Interviewer: The target is an Hpt domain-containing protein from Oligoflexus.

Target sequence: MNAPAFDLNPLLEAVSGDRETMSQVISIFISSTRADVDALRDAIAKNDSKAVKSTAHHLKGSLLEMNAKALVTLALKLEQLGAAQQLAEAYPLWQELDVKLRSLVAVLNETEYRRTA

Starting minibinder: SEDIEGMTLEEAKEFLAELKKEKKRQQEYFKRKIEKADEGSSDLDSDIDPANREILRERLAQAFQYVREGRKPRRKINKKIRQARRVIRRLEKQ

In silico complex, binder last:
């Protein structure tokens, strides 16, 4: 059995088990990172290396706070491609990031800490 | 610092009740701060333009900041609650 893709225990300890606060932080995280991943796709399509670098940098920071190491690695690679102006190789990395983020979001939505509608 | 170990059973129960009230006040404080940071999120479209993306980034940063700021006070109060509960259990077994 592989280790889970992320570990929410540090965040849970930080909020002392406050499920509503945890759920609200998760909701804001999901909205912000979805927007960043979509903005990355658009920046790659426009061949905008500066926007790829800056968007990937911010996304990397958000993912670090959630201890999502595999996603951090992908965001770092995209940031580096933007800094090097080498976007020809960016789209496959974006696709892997998008798939993994959707998987993370699915797990977050199934936890007892998710916001319910 | 309080001498929880020297309390009577009634004193320890009252102290535990006060600690729980303070813990709830801290939870409500951080909840309000995160709600204020999240203000208006339900109005944002799923087809996010760049201006809305910056708003979401700021809200996430503020939410993470408040989570970090609450960590130490919350650990302190939980430690006292555990101590008070241990004292109550000991005294009830006399």
């Amino acid at each position: 059995m592989n280790a889970p893709a992320f570990d929410l225990n540090p965040l849970l300890e930080a909020v002392s088990g406050d499920r509503e606060t945890m759920s609200q932080v998760i909701s804001i995280f999901i909205s912000s990172t979805r927007a960043d991943v979509d903005a990355l796709r658009d920046a790659i399509a426009k061949n905008d290396s500066k926007a790829v670098k800056s968007t990937a940098h911010h996304l990397k920071g958000s993912l670090l706070e959630m201890n999502a190491k595999a996603l951090v690695t992908l965001a770092l690679k995209l940031e580096q491609l933007g800094a090097a102006q080498q976007l020809a190789e960016a789209y496959p990395l974006w696709q892997e990031l998008d798939v993994k983020l959707r998987s993370l979001v699915a797990v977050l939505n199934e936890t007892e800490y998710r916001r319910t509608a | 610092s309080e001498d929880i170990e020297g309390m009577t059973l009634e004193e320890a129960k009252e102290f535990l009740a006060e600690l729980k009230k303070e813990k709830k006040r801290q939870q409500e404080y951080f909840k309000r701060k995160i709600e204020k940071a999240d203000e208006g999120s339900s109005d944002l479209d799923s087809d996010i333009d760049p201006a809305n993306r910056e708003i979401l980034r700021e809200r996430l940063a503020q939410a993470f900041q408040y989570v970090r700021e609450g960590r130490k006070p919350r650990r302190k109060i939980n430690k006292k609650i555990r101590q008070a509960r241990r004292v109550i259990r000991r005294l009830e077994k006399q």

Designer: Every structure and binding outcome here is a computer prediction, not a measurement.

Interviewer: Is the binder mutant with S41T and R74L predicted to be stronger or weaker than the start?

Designer: Stronger, and it becomes the reference. The start has no reliable pose, but now loop residue T41 grazes the target's I28 and S31, while L74, in helix 2, brushes its A14 and S16. Such light contacts explain little, and neither swap can take the credit alone.

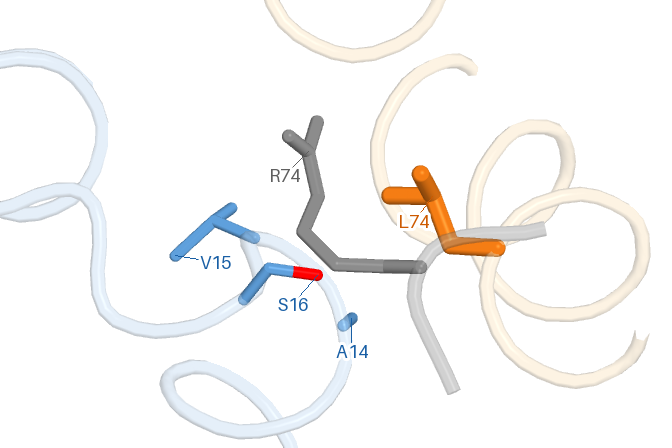
R74L near target A14, V15 and S16, with the old side chain gray, the new one orange and target residues blue. Only one of the repeated predictions is pictured each time, with dashes for its possible hydrogen bonds; the description keeps to bonds found in a majority of the models.

Interviewer: Should R53F bind worse than the reference?

Designer: Yes, far worse, by prediction. R53, in helix 2, lies against the target's A35 and A39, and with phenylalanine there is no dependable pose. Aspartates surround that patch, so it plausibly suits a flexible, positive side chain better than a rigid ring.

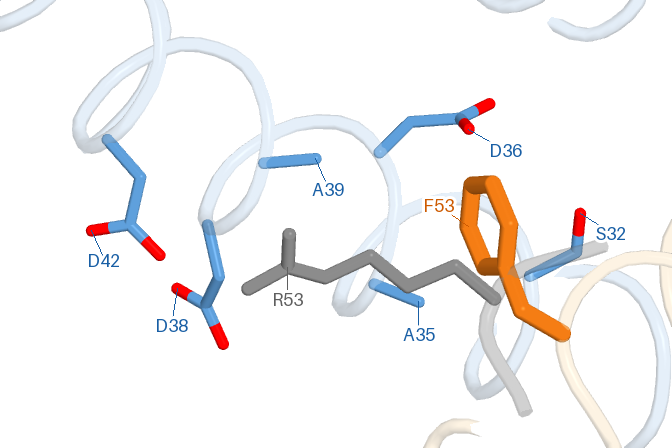
R53F beside target A35, D36, D38 and A39.

Interviewer: Would I regret ordering K23L with L56T?

Designer: Probably; predicted binding drops. K23, in helix 1, only skims the target's S16, whereas L56, in helix 2, rests on its S31 and S32. The mutant's placement is uncertain. Shorter threonine may cover those serines poorly, but either swap could be responsible.

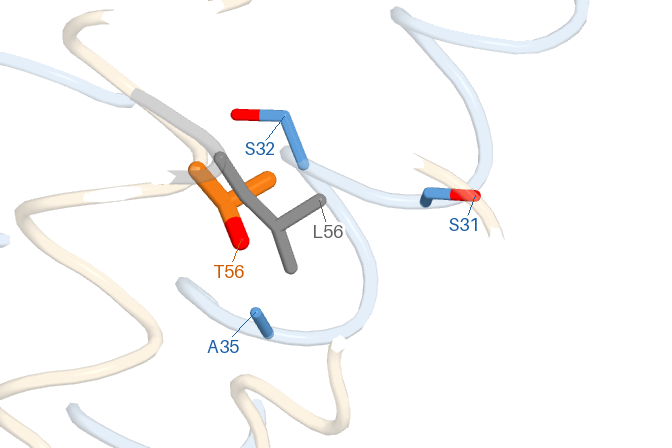
L56T laid onto the earlier pose, with target S31, S32 and A35.

Interviewer: Is K31D a stronger binder or a weaker one?

Designer: Weaker, in the model. K31, in helix 1, forms a salt bridge with the target's E20. Aspartate would turn that attraction into repulsion, which may be why no clear pose emerges.

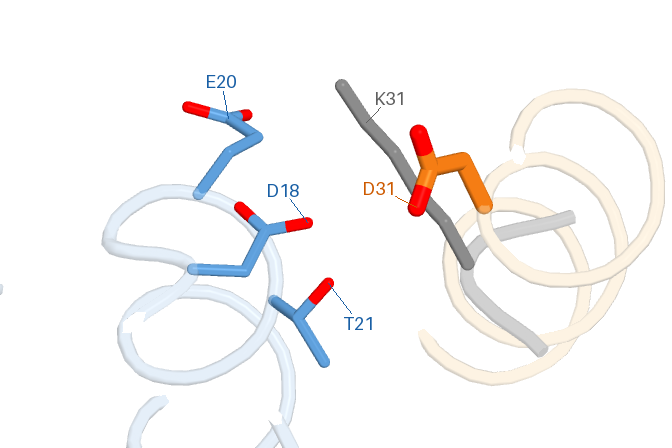
K31D near target D18, E20 and T21.

Interviewer: Do you expect R59L to lose ground?

Designer: Yes, a great deal. R59, in helix 2, makes only glancing contact with the target's I28, yet leucine leaves the binder without a settled pose. That contact doesn't explain so large a loss.

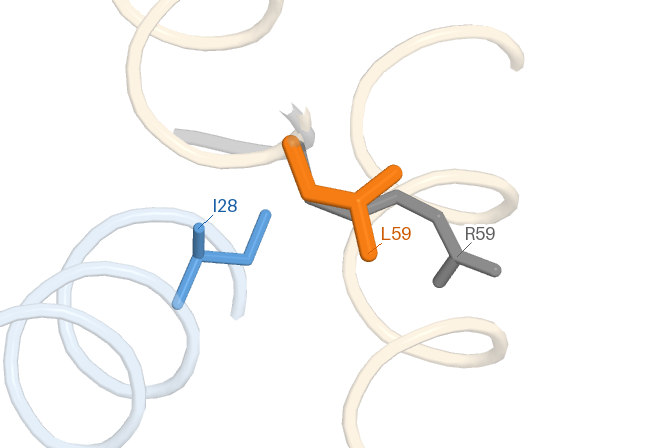
R59L beside target I28.

Interviewer: Would R53M be an order to regret?

Designer: Probably; modelled binding gets worse. Methionine is flexible and could in principle cover the target's A35 and A39 as arginine does, but again the pose is unreliable. Both replacements remove the positive charge, suggesting it matters beside this acidic patch.

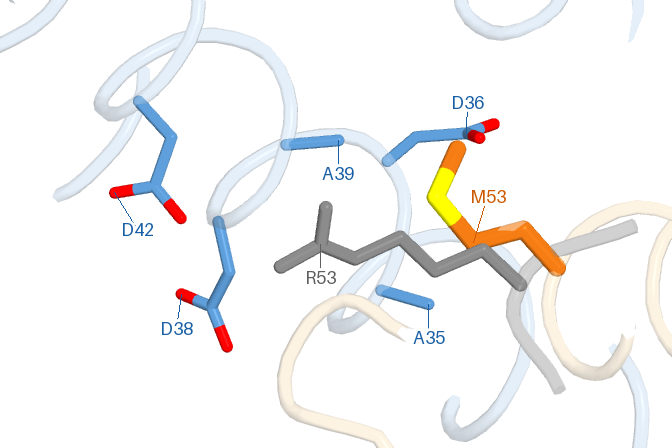
R53M among target A35, D36, D38 and A39.

Interviewer: Which describes R57Q, stronger or weaker?

Designer: Weaker, as predicted. R57, in helix 2, has a salt bridge to the target's D36, hydrogen-bonds to T55 and leans on H58. Glutamine keeps the H58 contact, but loses T55 and offers D36 only a neutral hydrogen bond. The binder's R53 picks up a salt bridge to D36, apparently without making up the difference.

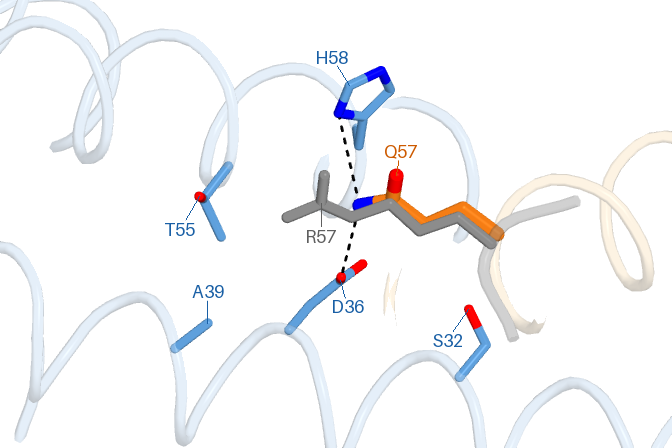
R57Q with target D36, T55 and H58.

Interviewer: Should K31A fall below the reference?

Designer: Yes, it is predicted to, with no trustworthy pose. Alanine cannot pair with the target's E20, but it doesn't repel it either, so repulsion alone is unlikely to account for the trouble at this position.

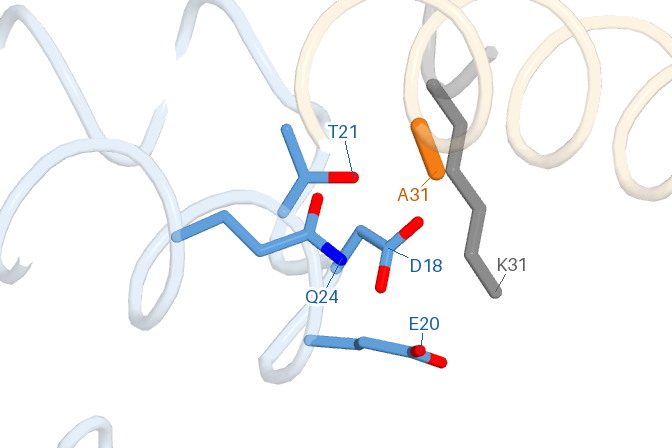
K31A near target D18, E20, T21 and Q24.

Interviewer: Would I regret choosing D38N?

Designer: No, predicted binding improves, and this is the new reference. Both side chains sit in helix 1 against the target's Q24 and I28. Asparagine keeps the shape without the charge, which probably sits more comfortably beside hydrophobic isoleucine. The binder's K31 loses its salt bridge to target E20, so that pairing seems dispensable here.

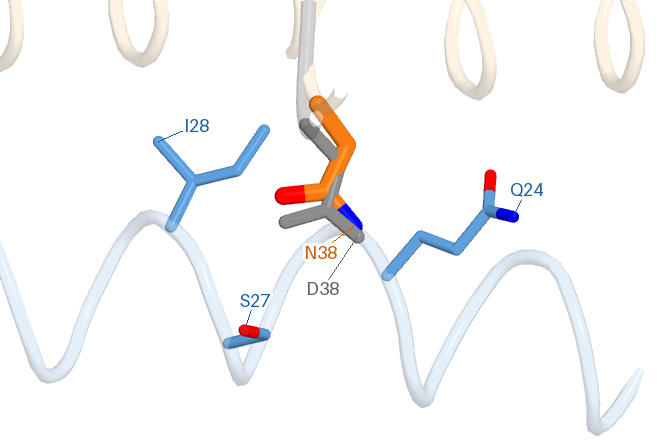
D38N against target Q24, S27 and I28.

Interviewer: Does L56K with L74R make a stronger binder or a weaker one?

Designer: A weaker one, computationally. Leucine 56 covers the target's S31 and S32, while lysine only hydrogen-bonds to S31. R74 trades leucine's light touch on target A14 and S16 for packing and a salt bridge with E13. Meanwhile, the binder's I34 and E35 come off target V25 and Q24. Lost packing may outweigh the new polar bonds, though the swaps can't be judged separately.

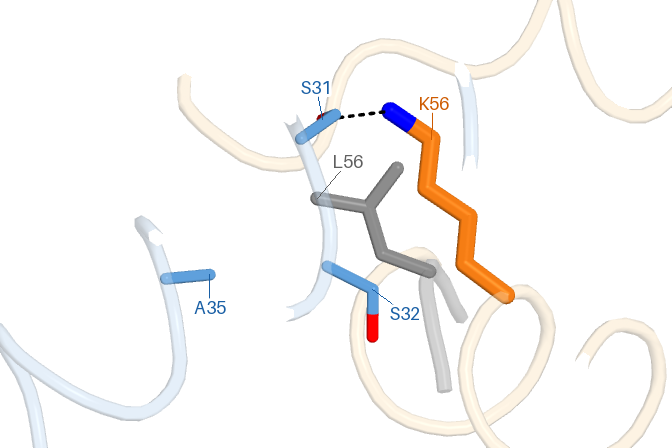
L56K beside target S31, S32 and A35.

Interviewer: Should R57K bind worse than the reference?

Designer: Yes, the predicted loss is large. Arginine pairs with the target's D36 and lies against H58, while lysine gives no convincing pose despite keeping the charge. Taken with the glutamine result, this suggests the site needs arginine's reach and flat, charged tip.

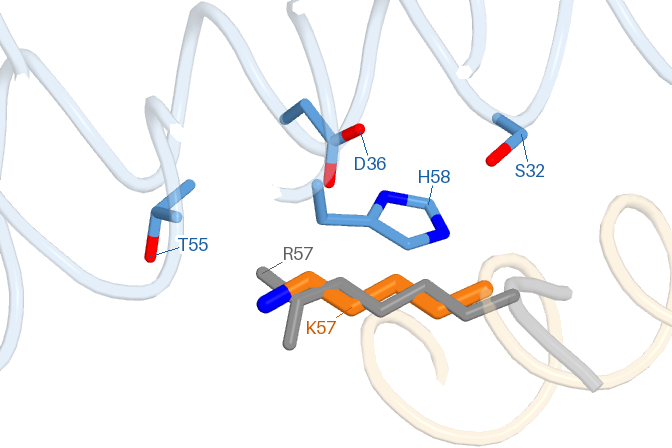
R57K with target D36, T55 and H58.

Interviewer: Is F64Y something I'd regret ordering?

Designer: Probably; computed binding declines. F64, in helix 2, nestles against the target's V25, E65 and M66. Tyrosine instead contacts S62 and hydrogen-bonds to its backbone. Accommodating the hydroxyl seems to cost the ring its largely hydrophobic seat.

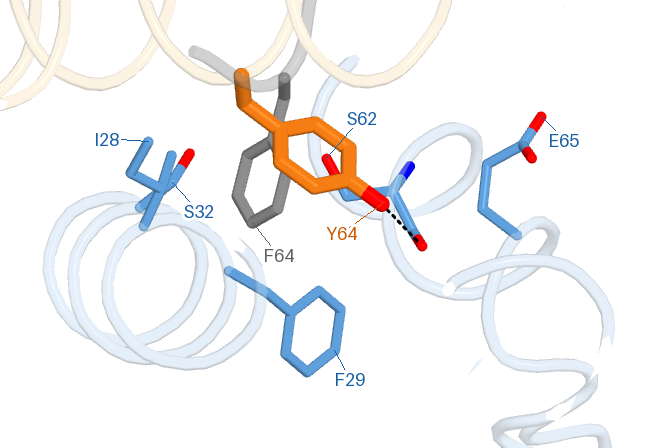
F64Y near target F29, S62 and E65, with the old binder laid onto the new pose.

Interviewer: Is Q27N with S42E stronger or weaker?

Designer: Predicted weaker. In helix 1, Q27 rests against the target's S16, and the shorter asparagine hydrogen-bonds to it. Loop position 42 has no lasting contact either way. The binder's F64 moves from target V25 to F29, while its R68 and L74 gain packing on E65 and A14. These changes don't clearly explain the loss or single out a swap.

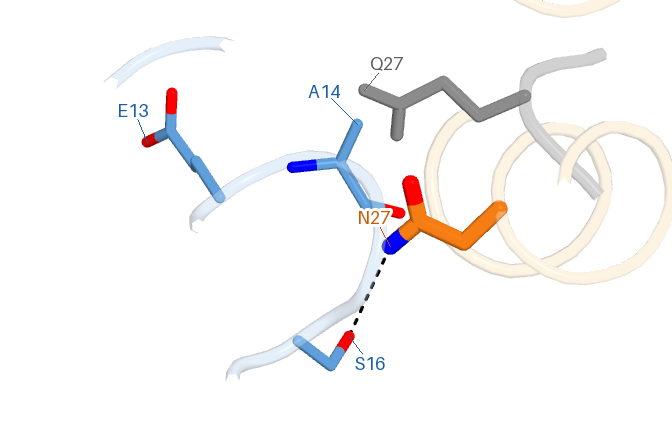
Q27N near target E13, A14 and S16, with the old binder laid onto the new pose.

Interviewer: Would you expect G70Q to bind worse?

Designer: No, it is predicted to bind far better, and becomes the reference. Glycine, in helix 2, has no stable contact, whereas glutamine reaches the target's A14. The binder's F30 also settles onto A14, and its Q27 hydrogen-bonds to the backbone of A14 and V15, although its E35 and F64 leave target Q24 and V25. Glutamine probably fills a gap, and replacing glycine may also steady the helix.

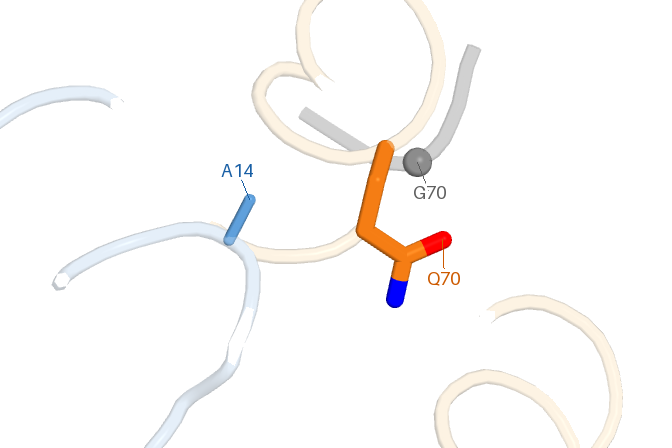
G70Q beside target A14.

Interviewer: Would I regret ordering R68T?

Designer: Very likely; predicted binding falls sharply. R68, in helix 2, forms a salt bridge with the target's E65, which threonine merely touches. The pose shifts: the binder's Q27 exchanges its backbone bonds to target A14 and V15 for bonds to the E13 backbone and S16, its K23 pairs with E13, and its F30 leaves T21. The arginine may help hold the binder in register.

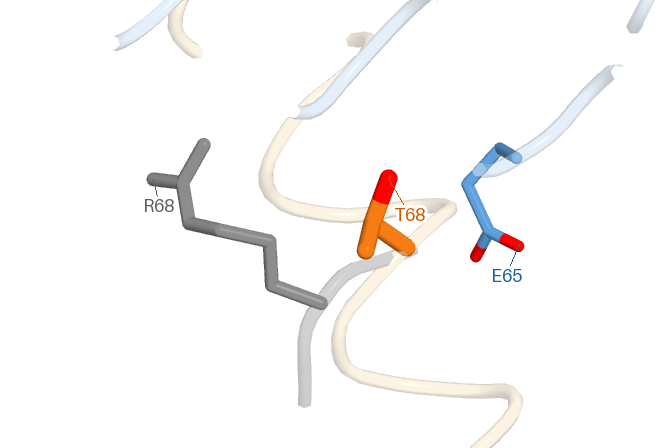
R68T near target E65, with the old binder laid onto the new pose.

Interviewer: And R68D, stronger or weaker?

Designer: Weaker in the model. Aspartate loses the salt bridge to the target's E65 and keeps no steady contact. Both mutants point to the value of that pairing, though the contacts don't explain why reversing the charge costs less than threonine does.

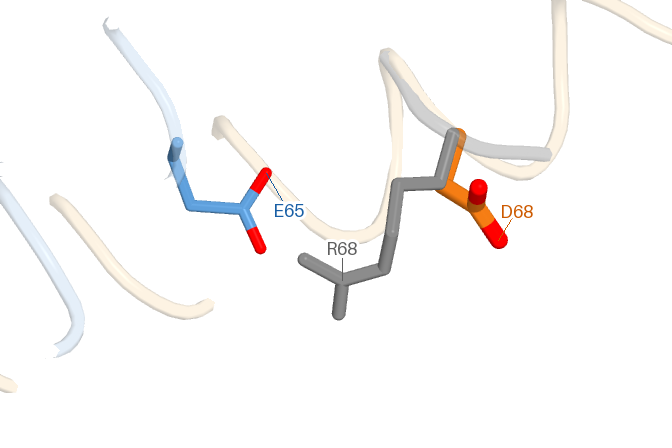
R68D near target E65.

Interviewer: Should N38L with V67M bind worse than the reference?

Designer: Yes, much worse, by prediction. L38 retains the target's Q24 and I28, and M67, in helix 2, retains valine's contacts with L11 and A14. Both also reach V25. The binder's K31 gains a salt bridge to target D18, and its T41 settles against I28. But its Q27 loses the backbone bonds and its F30 leaves A14. Extra bulk from either swap may pry that region apart.

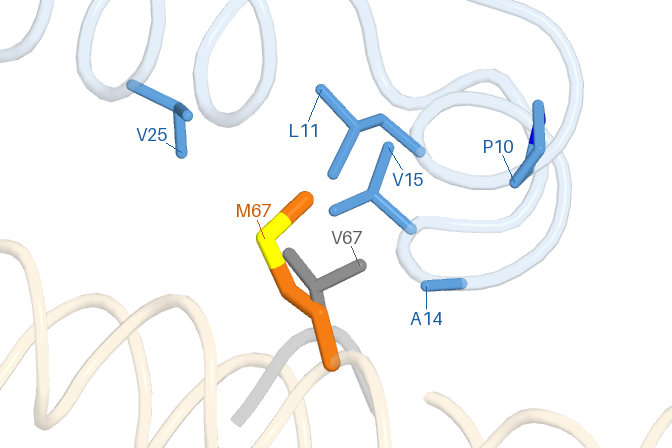
V67M among target L11, A14, V15 and V25.

Interviewer: Is N78D an order I'd regret?

Designer: Not really; predicted binding is about the same, so the reference stays. Neither side chain at this helix 2 position stays in contact with the target, which fits the new charge making little difference.

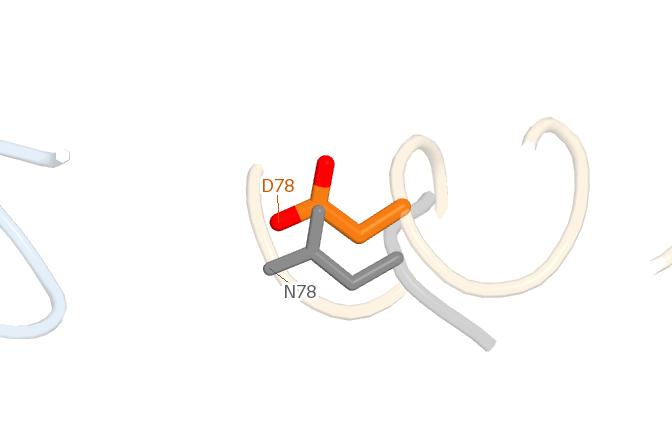
N78D, with no target residue close enough to be drawn.

Interviewer: Which design comes out best overall?

Designer: The one carrying S41T, R74L, D38N and G70Q. It has a confidently modelled interface and is predicted to bind far better than the start.

Final sequence: SEDIEGMTLEEAKEFLAELKKEKKRQQEYFKRKIEKANEGTSDLDSDIDPANREILRERLAQAFQYVREQRKPLRKINKKIRQARRVIRRLEKQ

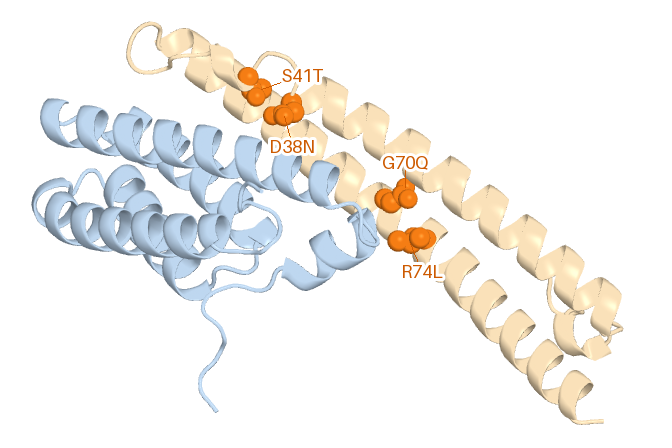
The final complex, with the target pale blue, the binder pale orange and side chains that differ from the start as orange spheres.

Interviewer: So what does this target want from a binder?

Designer: The predictions favor a snug, mostly hydrophobic center flanked by arginines. In the center, the binder's F64 meets target F29, E65 and M66, its L60 meets I28, F29 and S32, and its L56 covers S31 and S32. Its F30 and I34 cover target V15, T21 and V25, with neutral N38 beside I28. Around the target's A14, they favor a side chain such as glutamine at binder position 70, with V67 and L74 alongside and Q27 bonding to the target's backbone.

On the flanks, the binder's R57 pairs with target D36, its R68 with E65, and its R71 and R75 with E13, while its R53 lies beside an acidic patch. Positions 30, 34, 60, 71 and 75 are supported only by their modelled contacts.

The predictions argue against replacing the binder's R53, R57, R59 or R68, even with lysine at 57. They also disfavor aspartate at 31 or 38, alanine at 31, a hydroxyl on F64, and enlarging 38 and 67 together. A new contact seems to offer little when it displaces the packing and backbone bonds already in place.